The surface that this nanobody covered had two parts: a loop containing glycine and prolines, and beside it a set of helices offering a mix of hydrophobic and polar side chains. It belonged to our target, a YqcC-like domain-containing protein from Pseudomonadota.

Here was the target's sequence: MDNQHMFQLMRELEQEMRTLGLWSGMPPSAEAMSSVMPFMYDTLRFHEWLQWVFVPRTQALMDAGRPLPGNCHIHPLAEHELARLDLESGKLLEIILRIDNTMNMDHEDQTE

And here was the starting nanobody: EVQLVESGGGLVQAGGSLRLSCVASGITIGSTLLAWYRQPPGNERDWVATIQGGTTNYADSVKGRFTVSRDNAKNTLYLQMNSLEPEDTATYYCWDLTHSIWGQGTLVTVSS

In silico complex, binder last:
């Protein structure tokens, strides 16, 4: 039901990350991408995880008609991680909050 | 089962061209993040190019000579390699970063 909204949020996320200089063309190493830690925090910076893991996996789930995960709390982590960058991150944080809210609404609808 | 199978490698003279193919099965590649890597003899895998949606990016060493493209109807990723140099000799791999799947590789040998 909300997949079109999530697709739009993914596009907004990409565009704002590009505006802030956080969207790169060079992917992380294969070793970095093989991390088993949450958010791959041992090998990736937060914005790298967003670009190379979160966005593509969310889009792939939607394209396959698979349910999106619930219990999504990316926004608190984003506040901590982006505060370390000398950037105007307010718009990016707003987009991430909307992503969390959208994911969590879909999860609640699946409890019937 | 997700598989990626590369083909199109071979022996080519310096200055020549080859087109590599990477056929995917078990996934639809239209929304996935895909990349070409290469492993020169005795070295680690180096990034060559990525394609994500309609956006392509290239390593500096191949920029202007190589072109990555995708044919969604054939579920195939391509790498067009022009103006080949002996330093391009390597086994070329396609990588689906979204699903963390590598192909088995195809050998390209560029002779002087």
């Amino acid at each position: 039901m909300d997949n079109q909204h999530m697709f739009q949020l993914m596009r907004e996320l990409e565009q704002e990350m590009r505006t802030l200089g956080l969207w790169s063309g060079m992917p992380p190493s294969a070793e970095a991408m093989s991390s088993v830690m949450p958010f791959m925090y041992d090998t990736l910076r937060f914005h790298e995880w967003l670009q190379w893991v979160f966005v593509p996996r969310t889009q792939a789930l939607m394209d396959a008609g698979r349910p999106l995960p619930g219990n999504c709390h990316i926004h608190p982590l984003a506040e901590h991680e982006l505060a370390r960058l000398d950037l105007e991150s307010g718009k990016l944080l707003e987009i991430i909050l909307r992503i969390d809210n959208t994911m969590n609404m879909d999860h609640e609808d699946q409890t019937e | 089962e997700v598989q990626l199978v590369e083909s199109g490698g071979g022996l080519v003279q310096a200055g020549g061209s080859l087109r590599l193919s990477c056929v995917a099965s078990g996934i639809t590649i239209g929304s996935t993040l895909l990349a070409w890597y290469r492993q020169p003899p005795g070295n680690e895998r180096d990034w060559v190019a990525t394609i994500q949606g309609g956006t392509t990016n290239y390593a500096d060493s191949v920029k202007g000579r190589f072109t990555v493209s995708r044919d969604n109807a054939k579920n195939t990723l391509y790498l067009q390699m022009n103006s080949l140099e002996p330093e391009d000799t390597a086994t070329y791999y396609c990588w689906d970063l979204t699903h963390s799947i590598w192909g088995q590789g195809t050998l390209v040998t560029v002779s002087s």

Every structure and every change in binding came from computer prediction, and none was measured at the bench. Residues were numbered sequentially along each chain, without an antibody numbering scheme.

At the outset, the binder's framework residue W47 and its CDR2 residues T50 and N57 lay along the target loop, from G25 to P27. CDR1 met the helical residues W52, P56 and D63 of the target, while CDR3 reached its A30, M33, P56 and R57. Each step made one mutation in the working design, the best one so far, and was judged against it.

## Step 1: L33W

The first mutation was L33W in CDR1, and predicted affinity was higher. Leucine had rested against target W52 and P56. Tryptophan kept those contacts and also reached target W23, Q51 and V55, while the binder's Q52 settled against target W52. The broad indole ring probably covered surface that leucine was too small to span. W33 entered the working design.

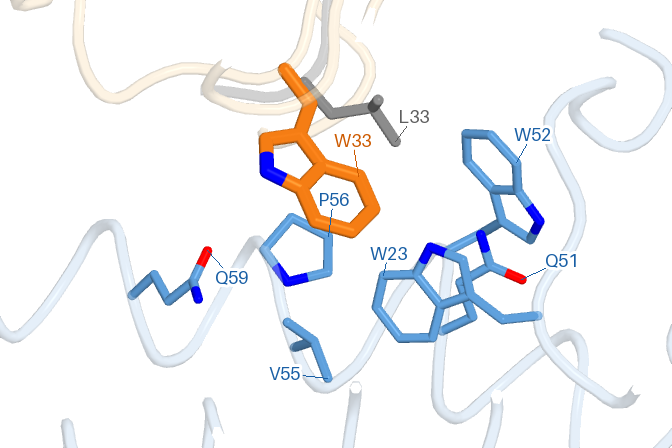
L33W is shown with the old side chain in gray, the new one in orange, and target W23, Q51, W52, V55, P56 and Q59 in blue. Dashes in these pictures mark polar contacts in a single prediction; the discussion ignores those that don't recur across predictions.

## Step 2: S31A

Nearby in CDR1, S31A was predicted to be neutral. Serine had hydrogen-bonded to target D63, whereas alanine only grazed it. That bond apparently added little, perhaps because water could satisfy the aspartate equally well. Serine stayed.

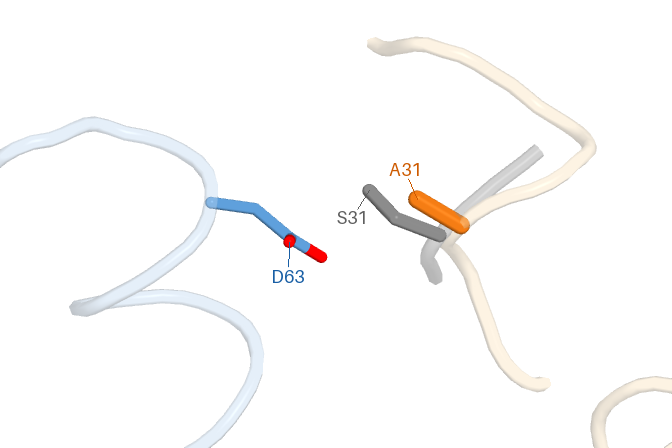
S31A is shown beside target D63.

## Step 3: H99F

With H99F in CDR3, predicted affinity was lower. Histidine had hardly reached target A60, and phenylalanine made fuller contact with it. You might have expected that to help, and the contacts did not explain why it failed to. H99 was retained.

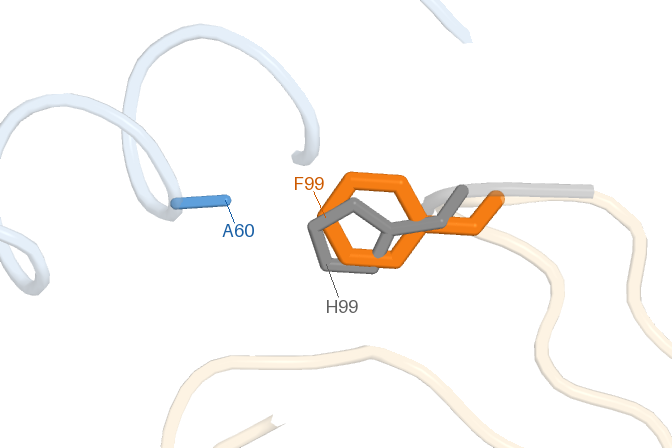
H99F is shown next to target A60.

## Step 4: N57G

N57G, in CDR2, was predicted to be strongly deleterious. Asparagine had lain against G25 in the target loop, but the mutant could not be placed on the target with confidence. Glycine may have cost that contact, made CDR2 too flexible, or both. The mutation was dropped.

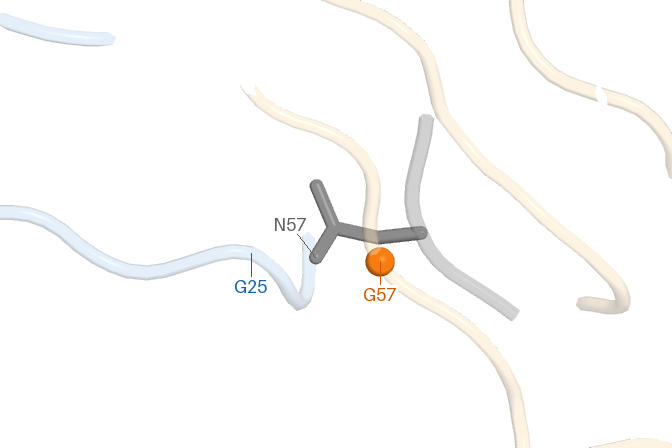
N57G appears with target G25.

## Step 5: W33F

Predicted affinity was far lower with W33F. Tryptophan had spanned target W23, Q51, W52, V55 and P56, while phenylalanine gave no reliable binding arrangement to inspect. An aromatic ring alone was apparently not enough, and the working design kept W33.

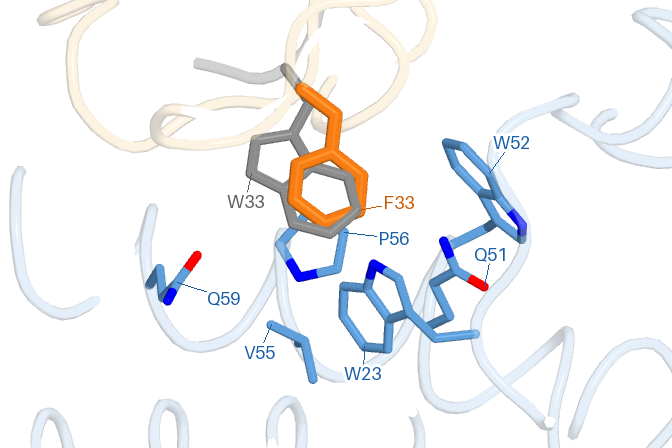
W33F is drawn among target W23, Q51, W52, V55, P56 and Q59.

## Step 6: S31H

S31H left predicted affinity about the same. Histidine hydrogen-bonded to target D63, as serine had, though it nestled against that residue less closely. Exchanging one polar partner for another seemed to offer nothing extra, so S31 remained.

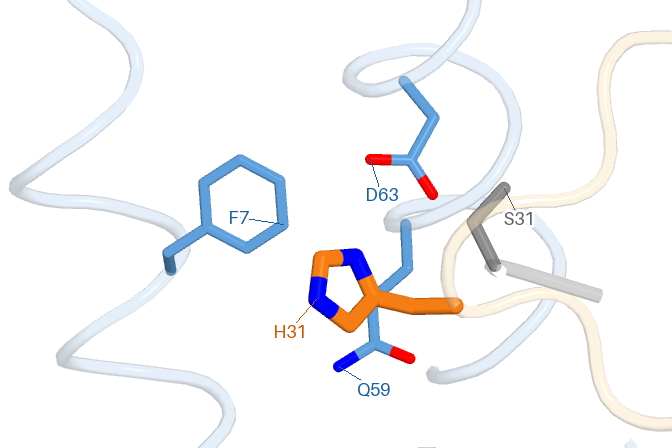
S31H is shown with target F7, Q59 and D63.

## Step 7: T98F

Back in CDR3, T98F was predicted to be highly deleterious. Threonine had sat against target P56, and with phenylalanine the binder's placement became uncertain. A bulky, rigid ring may not have fitted so near the helix, although there was no dependable structure to confirm that. Threonine was kept.

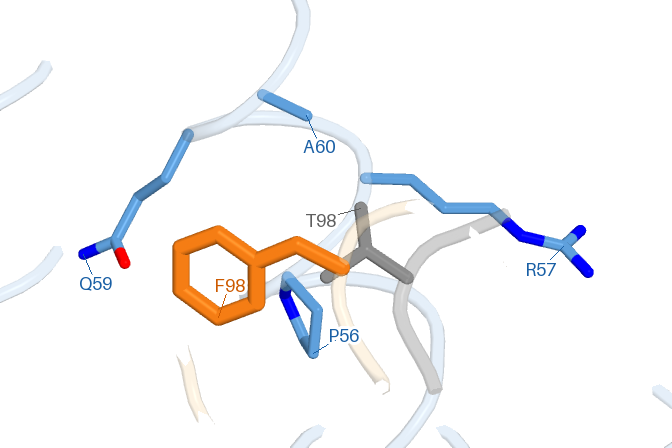
T98F is drawn alongside target P56, R57, Q59 and A60.

## Step 8: S100L

S100L, also in CDR3, was predicted to be beneficial. Serine had only brushed target M33 and R57, whereas leucine lay firmly against M33. A longer, nonpolar side chain was a plausible match for the flexible, hydrophobic methionine. L100 joined W33 in the working design.

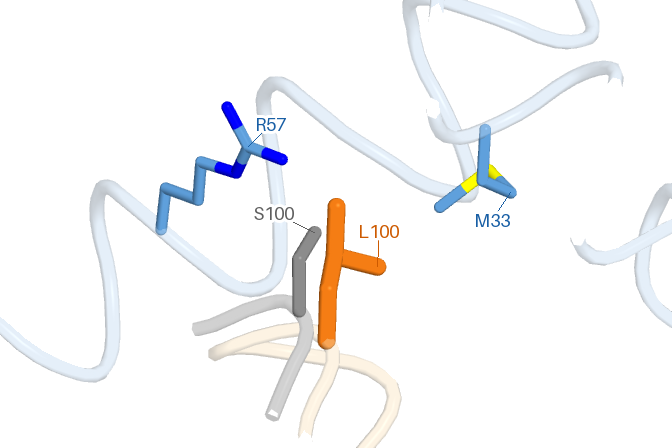
S100L appears with target M33 and R57.

## Step 9: H99F

H99F came up again, now next to L100, and predicted affinity was again lower. This time neither histidine nor phenylalanine held a consistent contact with the target, so the interface offered no explanation. An effect on the shape of CDR3 was one possibility. Histidine stayed.

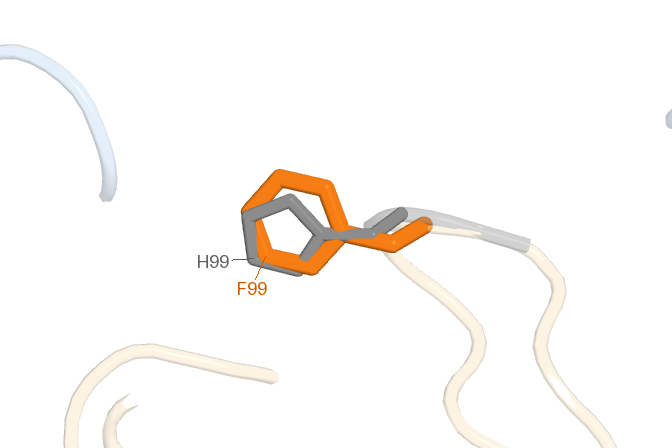
H99F is shown with no target residue close enough to be drawn.

## Step 10: L97I

The CDR3 mutation L97I gave higher predicted affinity. Isoleucine touched target P27 and W52, just as leucine had in the working design, but the binder's W95 gained a contact with target P27. Moving the side chain's branch closer to the backbone may have helped that tryptophan meet the proline, a pairing that is often favorable. I97 was carried forward.

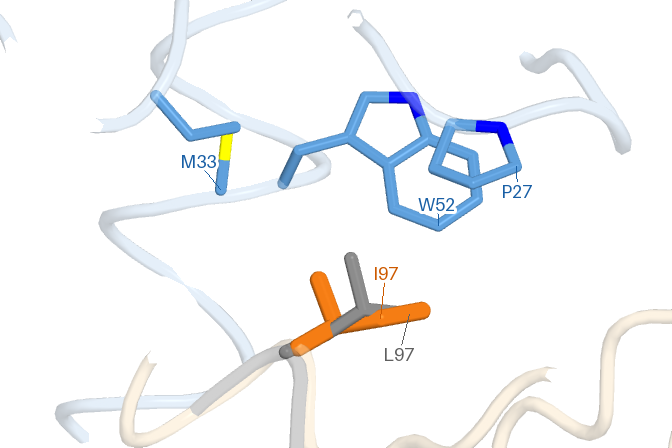
L97I is drawn with target P27, M33 and W52.

## Step 11: S31A

Repeated in the updated working design, S31A was once more predicted to be neutral. Alanine stayed in contact with target D63 but could not make serine's hydrogen bond, further evidence that the bond was dispensable. The working design did not change.

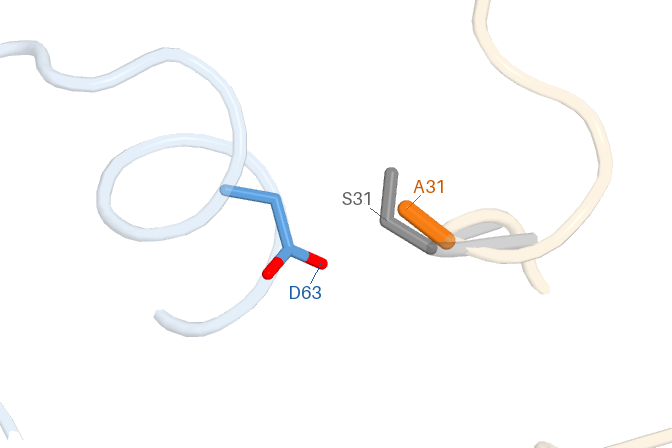
S31A appears next to target D63.

## Step 12: T50S

In CDR2, T50S made predicted affinity much lower. Serine preserved threonine's hydrogen bond to the backbone of target G25 but lost the contact with target W52. Notice how small the change was: a single methyl group, whose fit against the tryptophan seemed to matter greatly. T50 was retained.

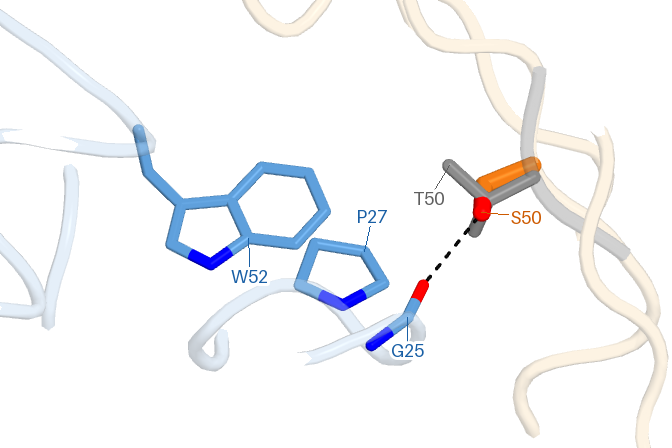
T50S is shown with target G25, P27 and W52.

## Step 13: L100R

Predicted affinity was essentially unchanged by L100R. Like leucine, arginine leaned on target M33, and it added a hydrogen bond to that residue's backbone. Its long hydrocarbon stem probably stood in for leucine, while the new bond may only have repaid the cost of taking water away from a charged group. Leucine remained.

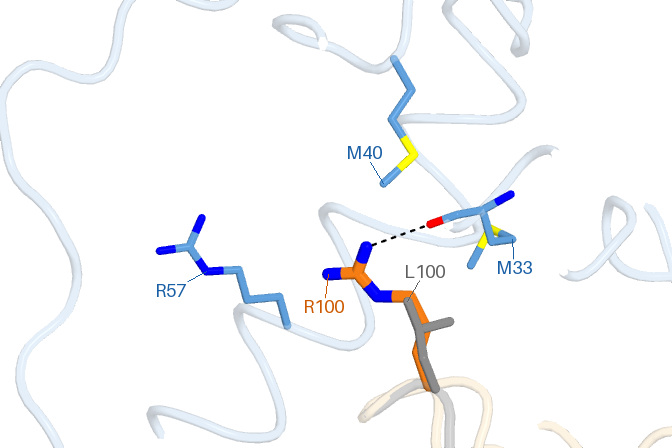
L100R is drawn beside target M33, M40 and R57.

## Step 14: W33I

W33I was predicted to be deleterious. By now tryptophan also hydrogen-bonded to target Q59, and of its whole patch isoleucine reached only target W52 and P56. Elsewhere, binder T50 and Q52 lost their hydrogen bonds to the backbone of target G25 and S24, respectively, and Q52 came away from target W52. This suggested that W33 helped seat CDR2, and it was kept.

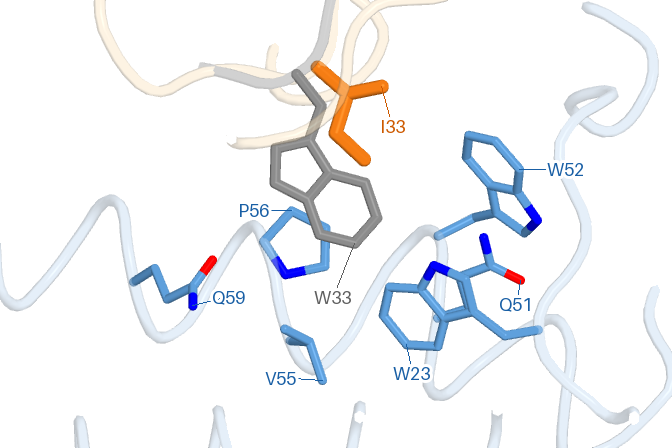
W33I appears among target W23, Q51, W52, V55, P56 and Q59.

## Step 15: L100F

With L100F, predicted affinity was lower. Phenylalanine kept leucine's contact with target M33 and added one with target S34, so the contacts alone did not account for the drop. Perhaps a rigid ring adapted to this spot less well than leucine or arginine. The mutation was set aside.

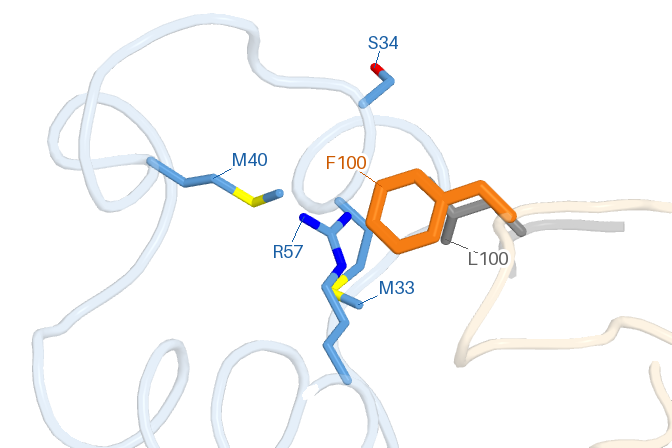
L100F is shown with target M33, S34, M40 and R57.

## Step 16: W33Q

The prediction for W33Q was strongly deleterious. Glutamine touched target W52 and P56 and hydrogen-bonded to the W52 backbone, but gave up tryptophan's other contacts. Binder Q52 traded its backbone partner from target S24 to Q51, binder T98 left target P56, and binder L100 picked up target S34. The new contacts apparently could not replace a broad nonpolar surface, so W33 stayed.

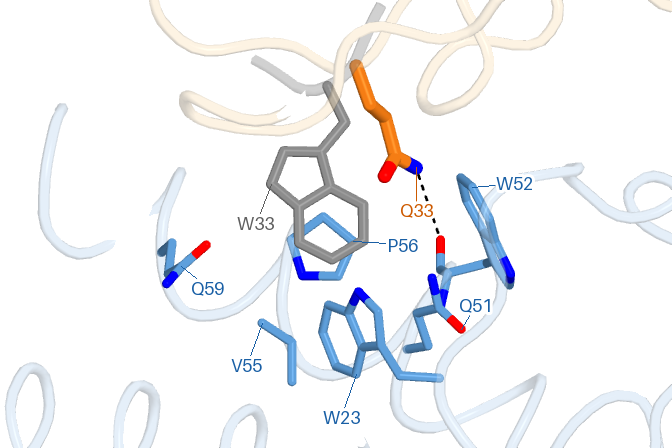
W33Q is drawn with target W23, Q51, W52, V55, P56 and Q59.

## Step 17: T50I

Predicted affinity was far lower after T50I. Isoleucine kept the contact with target W52 and added P27, but had no hydroxyl for the backbone of target G25. Binder Q52 lost its hydrogen bonds to target S24 and Q51, and binder W95 parted from target P27. Although binder Y37 gained a bond to the backbone of target P28, binder E44 came near the similarly negative target E31. Taken with T50S, this suggested that the position needed both threonine's hydroxyl and its methyl. T50 remained.

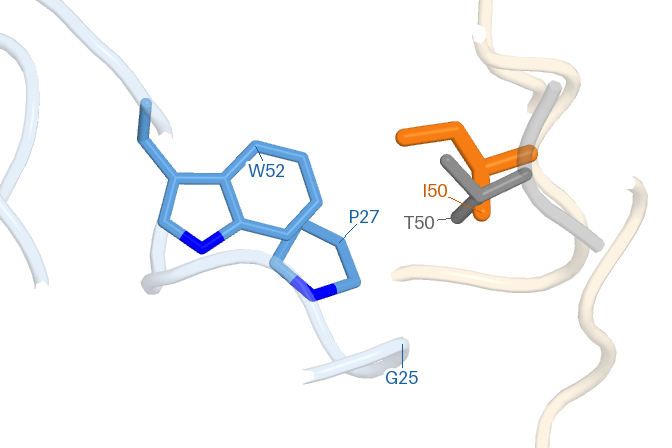
T50I appears beside target G25, P27 and W52.

## Step 18: W33L

W33L restored the starting residue and was predicted to be deleterious. Contact at this position shrank back to target W52 and P56. Binder Y37 also left target P27, and binder T50 and Q52 lost their hydrogen bonds to the target loop's backbone. The CDR3 mutations had evidently not made tryptophan redundant, and it was retained.

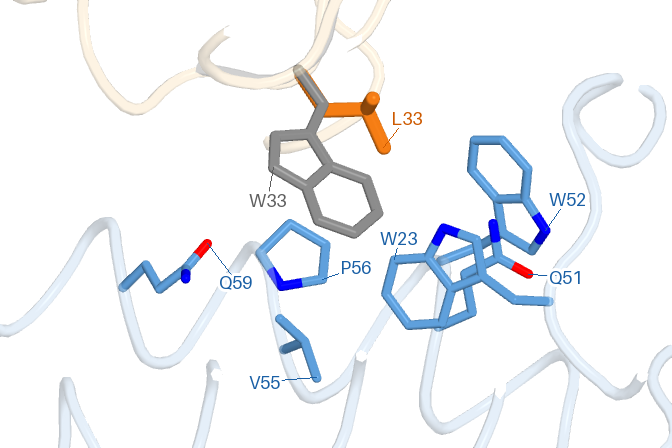
W33L is shown among target W23, Q51, W52, V55, P56 and Q59.

## Step 19: T98L

T98L was predicted to be neutral. Leucine rested against target P56 and R57 as threonine had. The hydrogen bond from this position's backbone to R57 disappeared, while binder L100 gained contact with target S34. These changes may have offset each other, or mattered little. Threonine stayed.

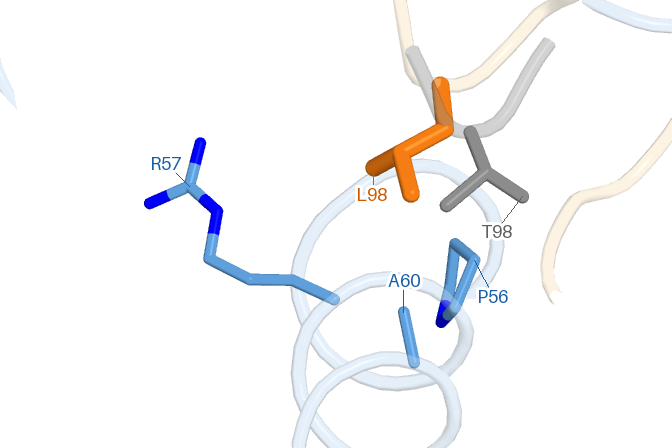
T98L is drawn with target P56, R57 and A60.

## The final design

The best design overall carried L33W, L97I and S100L. Its predicted affinity was far higher than that of the starting nanobody, and its interface was modelled with confidence.

This was its sequence: EVQLVESGGGLVQAGGSLRLSCVASGITIGSTWLAWYRQPPGNERDWVATIQGGTTNYADSVKGRFTVSRDNAKNTLYLQMNSLEPEDTATYYCWDITHLIWGQGTLVTVSS

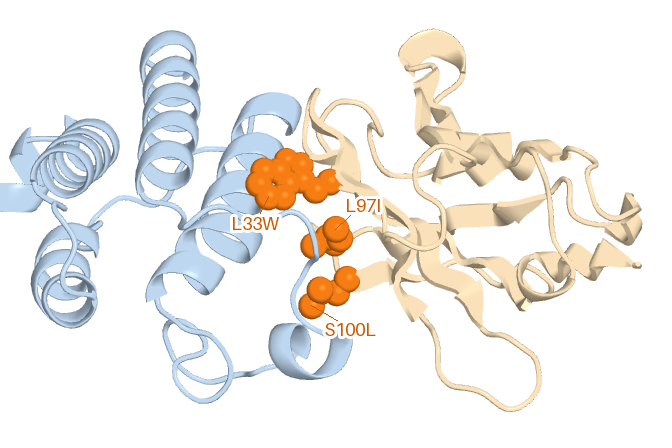
The whole final complex is shown with the target in pale blue, the binder in pale orange, and the side chains changed by L33W, L97I and S100L as orange spheres.

So what did this target want from a binder? The predictions favored tryptophan at binder position 33, spread across target W23, Q51, W52, V55 and P56 and hydrogen-bonded to Q59. Leucine and isoleucine fell short there, and phenylalanine and glutamine fell far short. Along the target loop, they favored threonine at binder position 50, with its hydroxyl for the target's G25 backbone and its methyl for W52, and they strongly preferred asparagine to glycine at binder position 57. The binder's Y37, W47, Q52, W95 and W102 also lined the interface, but were never mutated.

In CDR3, the predictions favored isoleucine over leucine at 97, against target P27 and W52, and a side chain at 100 long and adaptable enough to lie on target M33, either leucine or arginine. Binder position 98 accepted threonine or leucine, and position 31 in CDR1 accepted serine, alanine or histidine. What the predictions argued against was shrinking the binder's W33, removing either the hydroxyl or the methyl of T50, stripping N57 of its side chain, or putting phenylalanine at 98, 99 or 100.